Mutating a minibinder against an NAD(P)H-dependent oxidoreductase

Target, NAD(P)H-dependent oxidoreductase: MNKPKKNKKPKSAKAKKTFAPGKQANSKKSKKLVVFYSRTGITRKVANAIAQELQAELEELVDKKSRKGIMGWLSGGRDAMKKILTELEPLEKDLSEYEIIVIGTPIWAGNMAPAARTFLSQNRGKLKKVAFFHTRGGSGLEKVEKELWQALSATAASATVAAKSLALLRREVVKDLHADKVKEFAKQLIG

Starting binder: MSKEGMTKKERKEEAAFNLGFIIESLEAYAKGEPGMDDSGEIIEKNPEEIVKLAKKNLKILLED

Backbone model:
Amino acid sequence: MNKPKKNKKPKSAKAKKTFAPGKQANSKKSKKLVVFYSRTGITRKVANAIAQELQAELEELVDKKSRKGIMGWLSGGRDAMKKILTELEPLEKDLSEYEIIVIGTPIWAGNMAPAARTFLSQNRGKLKKVAFFHTRGGSGLEKVEKELWQALSATAASATVAAKSLALLRREVVKDLHADKVKEFAKQLIG
Amino acid sequence: MSKEGMTKKERKEEAAFNLGFIIESLEAYAKGEPGMDDSGEIIEKNPEEIVKLAKKNLKILLED
Repeated sequence: MNKPKKNKKPKSAKAKKTFAPGKQANSKKSKKLVVFYSRTGITRKVANAIAQELQAELEELVDKKSRKGIMGWLSGGRDAMKKILTELEPLEKDLSEYEIIVIGTPIWAGNMAPAARTFLSQNRGKLKKVAFFHTRGGSGLEKVEKELWQALSATAASATVAAKSLALLRREVVKDLHADKVKEFAKQLIG
Repeated sequence: MSKEGMTKKERKEEAAFNLGFIIESLEAYAKGEPGMDDSGEIIEKNPEEIVKLAKKNLKILLED
């Protein structure tokens, strides 16, 4: 009679080994994806932190329209305010493999970025459970979140909202003051 | 949208919107409440370029 200890592989080692072929029930039920758009890297920094807390995979949305520099600032703000969609590079991840999809966007002129809006518009039927995070430059959180939720609800109506949105100011992220809020947000999605 | 395919009316409408966005962004910045997550950085690093863009769009708006 051997103690199960010798044949019990560490959870992390066995979990990684069982992600290979086979049932995949554990990986599929626990699989989470962070989908995000970032122009300047601030939203990406938050996305990375969330993915680390959730052990989630990452998909960065690539807007085919350049949003760099002053012309990108101007066109991005205009397109966001007018709720104009953009053209995205094809996704690399298959959304159907994930139980929870966390969607991140910077807030541009009180609205989500065109890339995030386009993602929601194109993938309405593929989203099961969603949660949102966003980064913004200024105050007025309540008004911005109302506008964001109205826009996201109109495009993601078939999905279940899994958590209260994570709202961060750019200056909180630049100063590395977001870790506790990220952990609190992640607890809503693990539970 | 290609600028080559735009009518005079469409160019003026775009110019008015662009100028409005610049003005609102500057007002929000002055109040410490930027409307985009990096507007403050854009404004602080590129004041002459923002003036050039505002003048360009004003000229388009004033064309007959």

All structures and binding effects here were computed, not measured.

1. I22Y+E41Q changed binder I22, which lay against target L74 from helix 1, and binder E41, which formed a salt bridge to target R170 from helix 2. The variant was predicted to fall far short of its parent, the starting design. It could not be placed reliably on the target, so crowding by tyrosine and loss of the charge pair were only possible explanations.

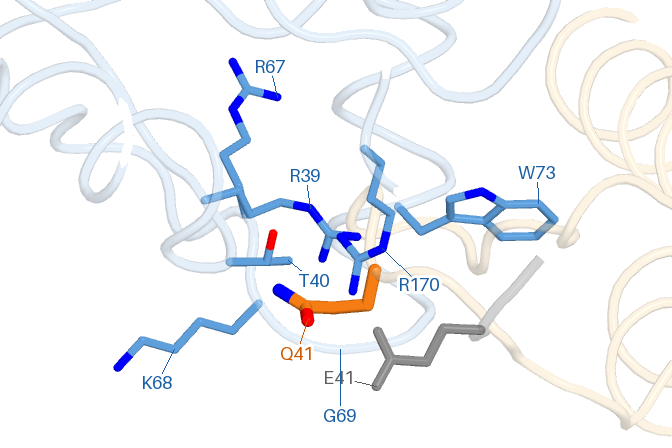
E41Q laid onto the parent's pose near target R39 and R170, with the old side chain gray, the new one orange and target residues blue. These views use one predicted model apiece and draw its polar contacts as dashes; a bond that most other predictions lack is treated as absent in the text.

2. D38Q+I42R replaced the binder's loop aspartate, which paired with target R39 and touched T40, and a helix 2 isoleucine resting on target I70 and W73. Predicted affinity moved sharply downward. No dependable pose emerged, but removing an acid and adding a positive charge near target R39 may have been unfavorable.

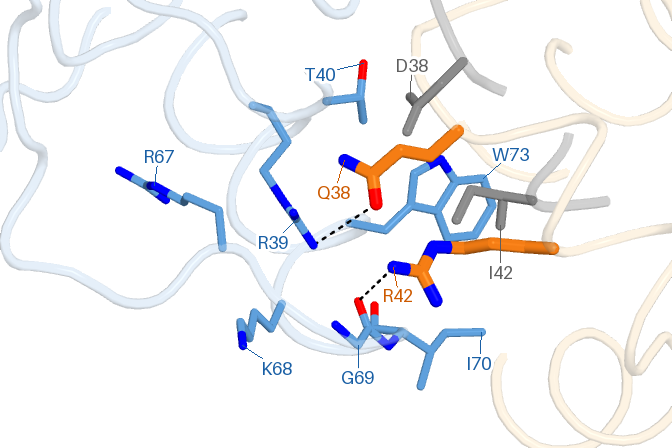
D38Q and I42R with target R39, T40, I70 and W73.

3. I42Y+I50L altered binder I42, which contacted target I70 and W73, and binder I50 in helix 3, which also met that tryptophan. Modelled recognition of the target was much poorer. The binding geometry was uncertain, so contacts could not show whether the bulky ring or the differently branched leucine was responsible.

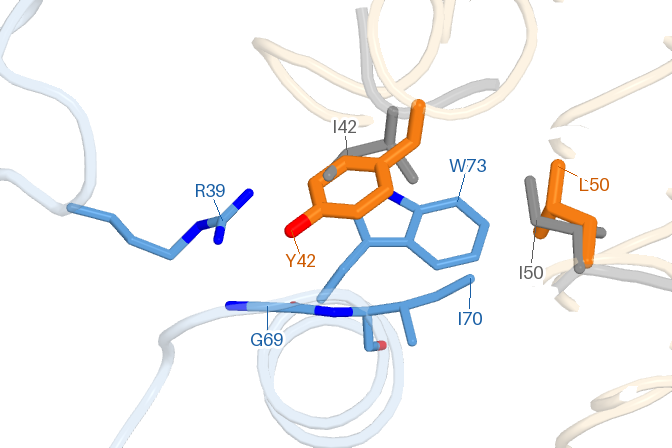
I42Y and I50L beside target I70 and W73.

4. D37E lengthened a binder loop residue that leaned on target R170 and hydrogen-bonded to it through the backbone. Predicted affinity rose, and this variant became the parent. E37 hydrogen-bonded to target T40, T43 and T135, formed a salt bridge with R170 and a backbone hydrogen bond with I107, and touched target I42, P106 and R136. Binder M36 also reached target G77. The extra methylene probably carried the carboxylate within reach of the threonine hydroxyls.

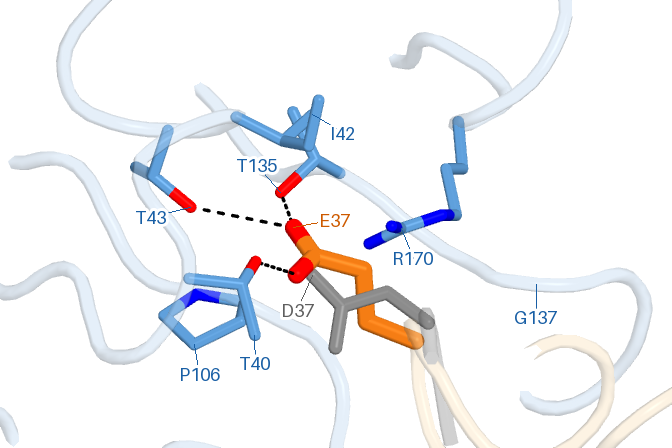
D37E among target T40, T43, T135 and R170.

5. I42V trimmed one carbon from the binder side chain lying against target I70 and W73. The variant was predicted to bind about as strongly as the parent and was not kept. Valine retained the contact with W73 but not I70, suggesting that the extra carbon contributed little.

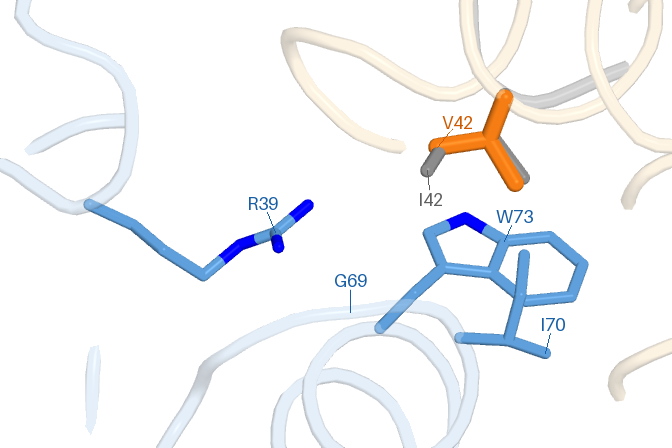
I42V next to target I70 and W73.

6. S39M replaced a binder helix 2 serine that hydrogen-bonded to target W73. The variant showed greatly reduced predicted binding. Methionine only grazed the ring, and binder N18 lost its hydrogen bond to target R78. A small polar side chain apparently fitted here better than a long, greasy one.

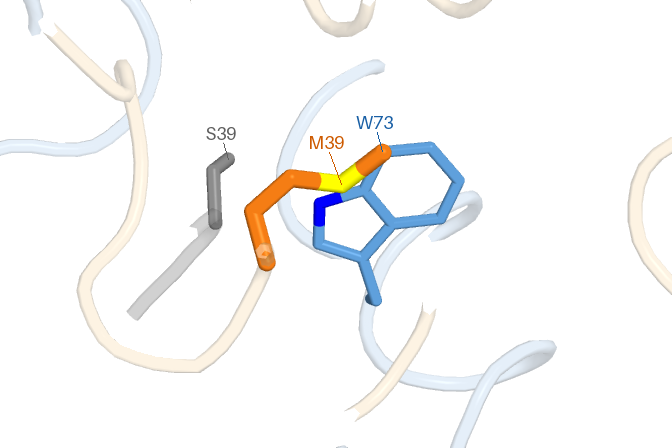
S39M beside target W73.

7. E14S+E41H removed two binder acids, which formed salt bridges to target R78 from helix 1 and to R170 from helix 2, respectively. In the predictions, the pair underperformed the parent. Both new residues scarcely reached their arginines, and binder E37 also lost its bridge to R170. Weaker charge pairing was the likely cause, though this trial could not apportion the loss.

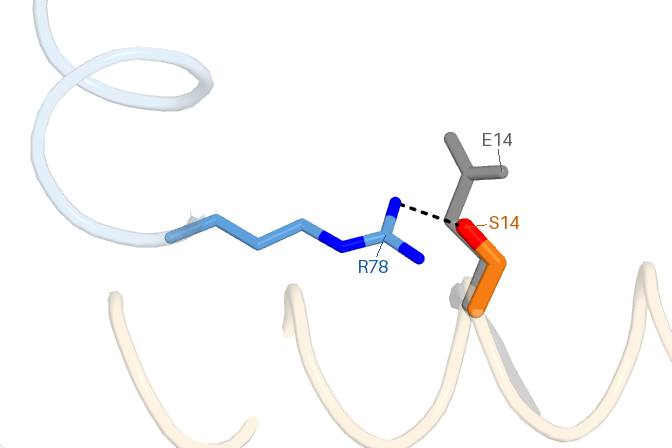
E14S near target R78.

8. I50S put a small polar residue in binder helix 3, where the parent's isoleucine touched target I70. Computed affinity dropped steeply. Serine made little contact with I70, and binder E37 lost its contact with target R136 and its salt bridge to R170. The isoleucine's hydrophobic bulk probably helped seat the binder.

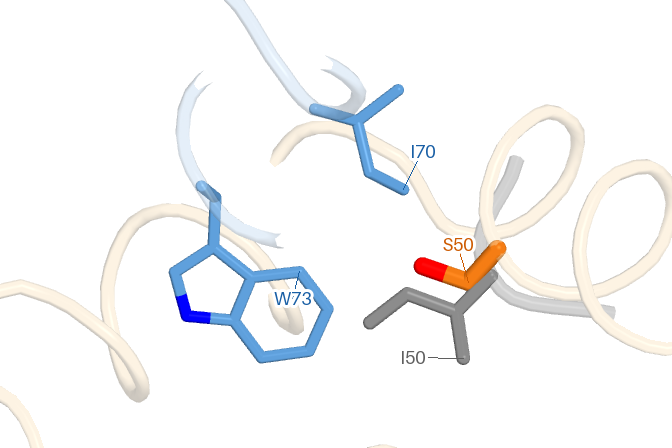
I50S with target I70 and W73.

9. N18R+G35L changed binder N18 in helix 1, which touched target L74 and hydrogen-bonded to R78, and binder loop residue G35, whose backbone bonded to that of target A109. Predicted recognition was far poorer. No trustworthy pose was found. Arginine might have repelled R78, or leucine might have disturbed a loop shape that needed glycine.

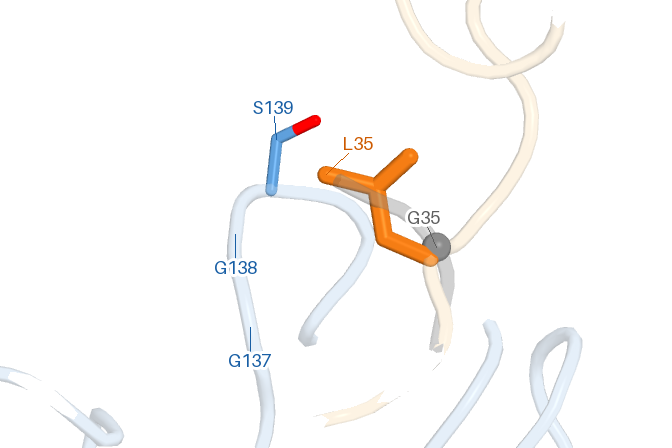
G35L near target G137, G138 and S139.

10. E37V+I42Q replaced the binder glutamate that engaged the target's threonines and R170, along with the isoleucine on target I70 and W73. With both introduced, predicted affinity fell a long way. V37 kept the backbone bond to target I107 but could make no side-chain hydrogen bonds, while Q42 still touched I70 and W73. Binder E41 lost its salt bridge too. Either the missing carboxylate or an amide on a hydrophobic patch could have contributed.

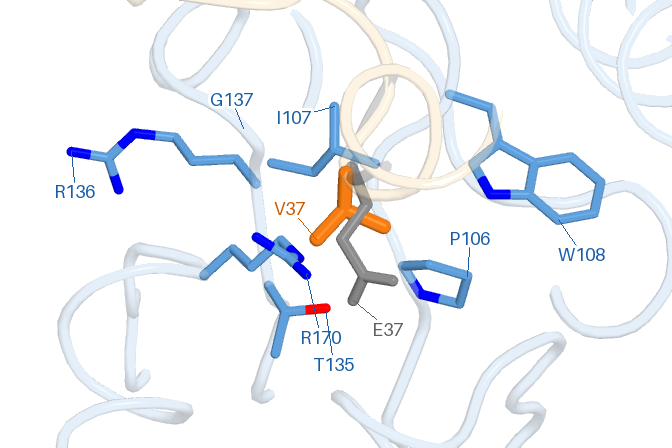
E37V among target I107, T135, R136 and R170.

11. E37Y changed only the binder glutamate that bonded to target T40, T43, T135 and R170. The variant was predicted to be a much weaker binder than the parent. Tyrosine lay against target W73 and W108 instead, hydrogen-bonding to the W73 backbone, and the binder loop lost hydrogen bonds to target G138 and S139. The ring seemingly could not use the threonine site, and its new contacts did not compensate.

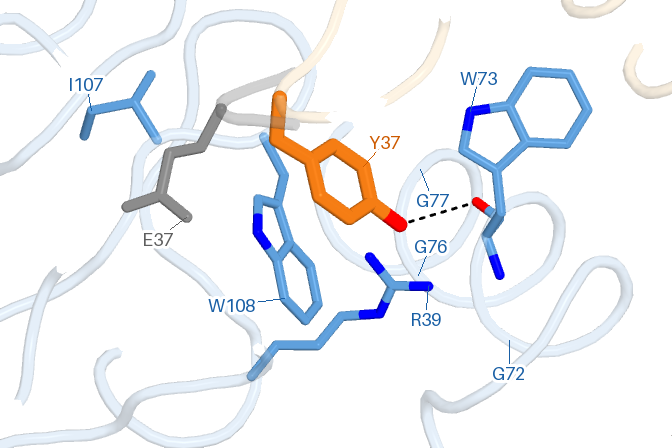
E37Y with target W73 and W108.

12. S39I exchanged the binder hydroxyl that bonded to target W73 for a branched hydrocarbon. The variant showed a large reduction in modelled binding. Isoleucine rested against W73, but binder E33 and P34 lost backbone hydrogen bonds to the target's G138–S139 loop. As with methionine, added bulk and the missing hydroxyl may have shifted the binder.

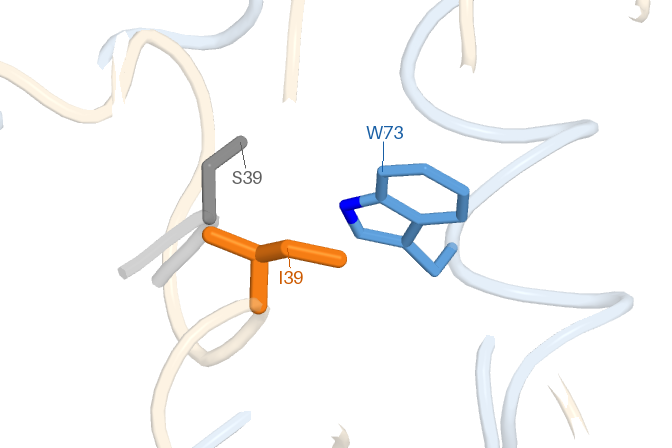
S39I beside target W73.

13. E41M replaced the binder acid paired with target R170 by a neutral side chain of similar length. It was predicted to trail the parent. Methionine hardly met R170, binder E37 lost its own bridge to that arginine, and binder I50 came off target I70. Like trial 7, this suggested that negative charge was useful here.

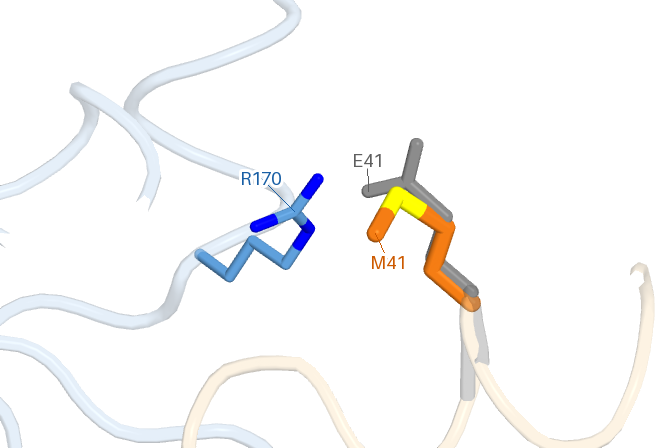
E41M near target R170.

14. S25D+I42V changed a binder helix 1 serine touching target W73 and again shortened the isoleucine on I70 and W73. Predicted affinity moved upward, and both mutations joined D37E in the new parent. D25 added a hydrogen bond to W73, presumably at the indole NH, and V42 touched both I70 and W73. Binder F21 gained target M81 and A109, although E37 gave up its contacts with P106 and I107. Since I42V alone had been neutral in the same parent, S25D probably supplied the gain, perhaps with help from the valine.

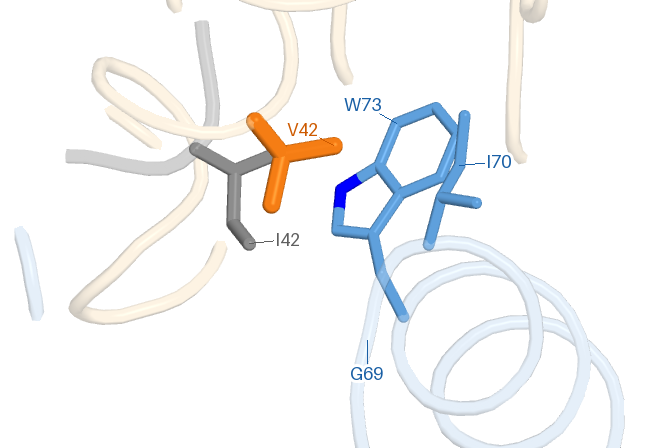
I42V with target G69, I70 and W73.

15. E37Q+E49R neutralized binder E37, which now hydrogen-bonded to target T40 and T135, and reversed the charge of binder E49 in helix 3, which only brushed target I70. Computed recognition was much poorer. Q37 kept the bond to T135 but lost T40 and R136, R49 settled against I70, and binder P34 lost its backbone bond to target S139. An amide may have been a poor substitute for the carboxylate, but neither mutation was tested alone.

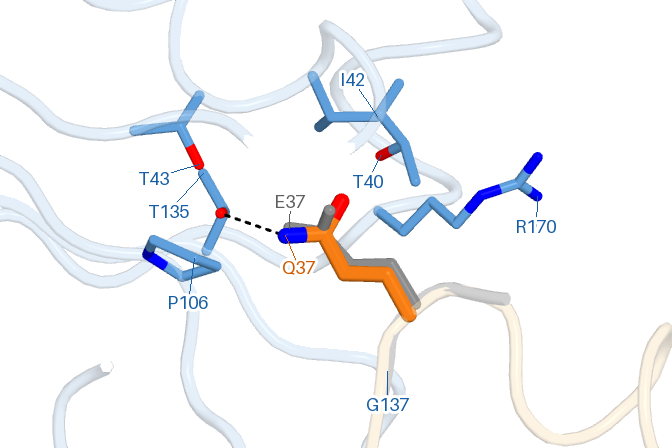
E37Q among target T40, T135 and R170.

The best design was that of trial 14, carrying S25D+D37E+I42V. It had a confidently modelled interface and was predicted to bind far better than the start.

Final binder: MSKEGMTKKERKEEAAFNLGFIIEDLEAYAKGEPGMEDSGEVIEKNPEEIVKLAKKNLKILLED

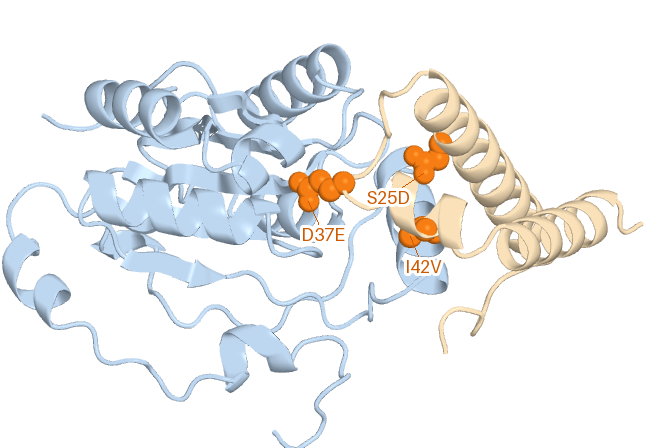
The final complex, with the target pale blue, the binder pale orange and the S25D, D37E and I42V side chains as orange spheres.

The predictions favored glutamate at binder position 37, long enough to reach target T40 and T135 beside R170. Around target W73 they favored a hydrogen-bond acceptor, aspartate, at binder position 25, valine or isoleucine at 42, and isoleucine at 50. Binder F17, F21, I22, M36 and L53 supplied further hydrophobic contacts, and the backbone of binder residues 33–35 bonded to target loops, though none of these was tested alone.

The favored designs also kept acids at binder positions 14, 38 and 41, near target R78, R39 and R170, and a small serine at 39, although neither E41 nor S39 made a direct contact in the final model. The predictions argued against larger hydrophobic residues at binder position 39, tyrosine at 37, serine at 50 and neutralizing the acids. Bulky or polar residues at 42, and N18R+G35L, also fared badly, but that evidence came only from paired mutations.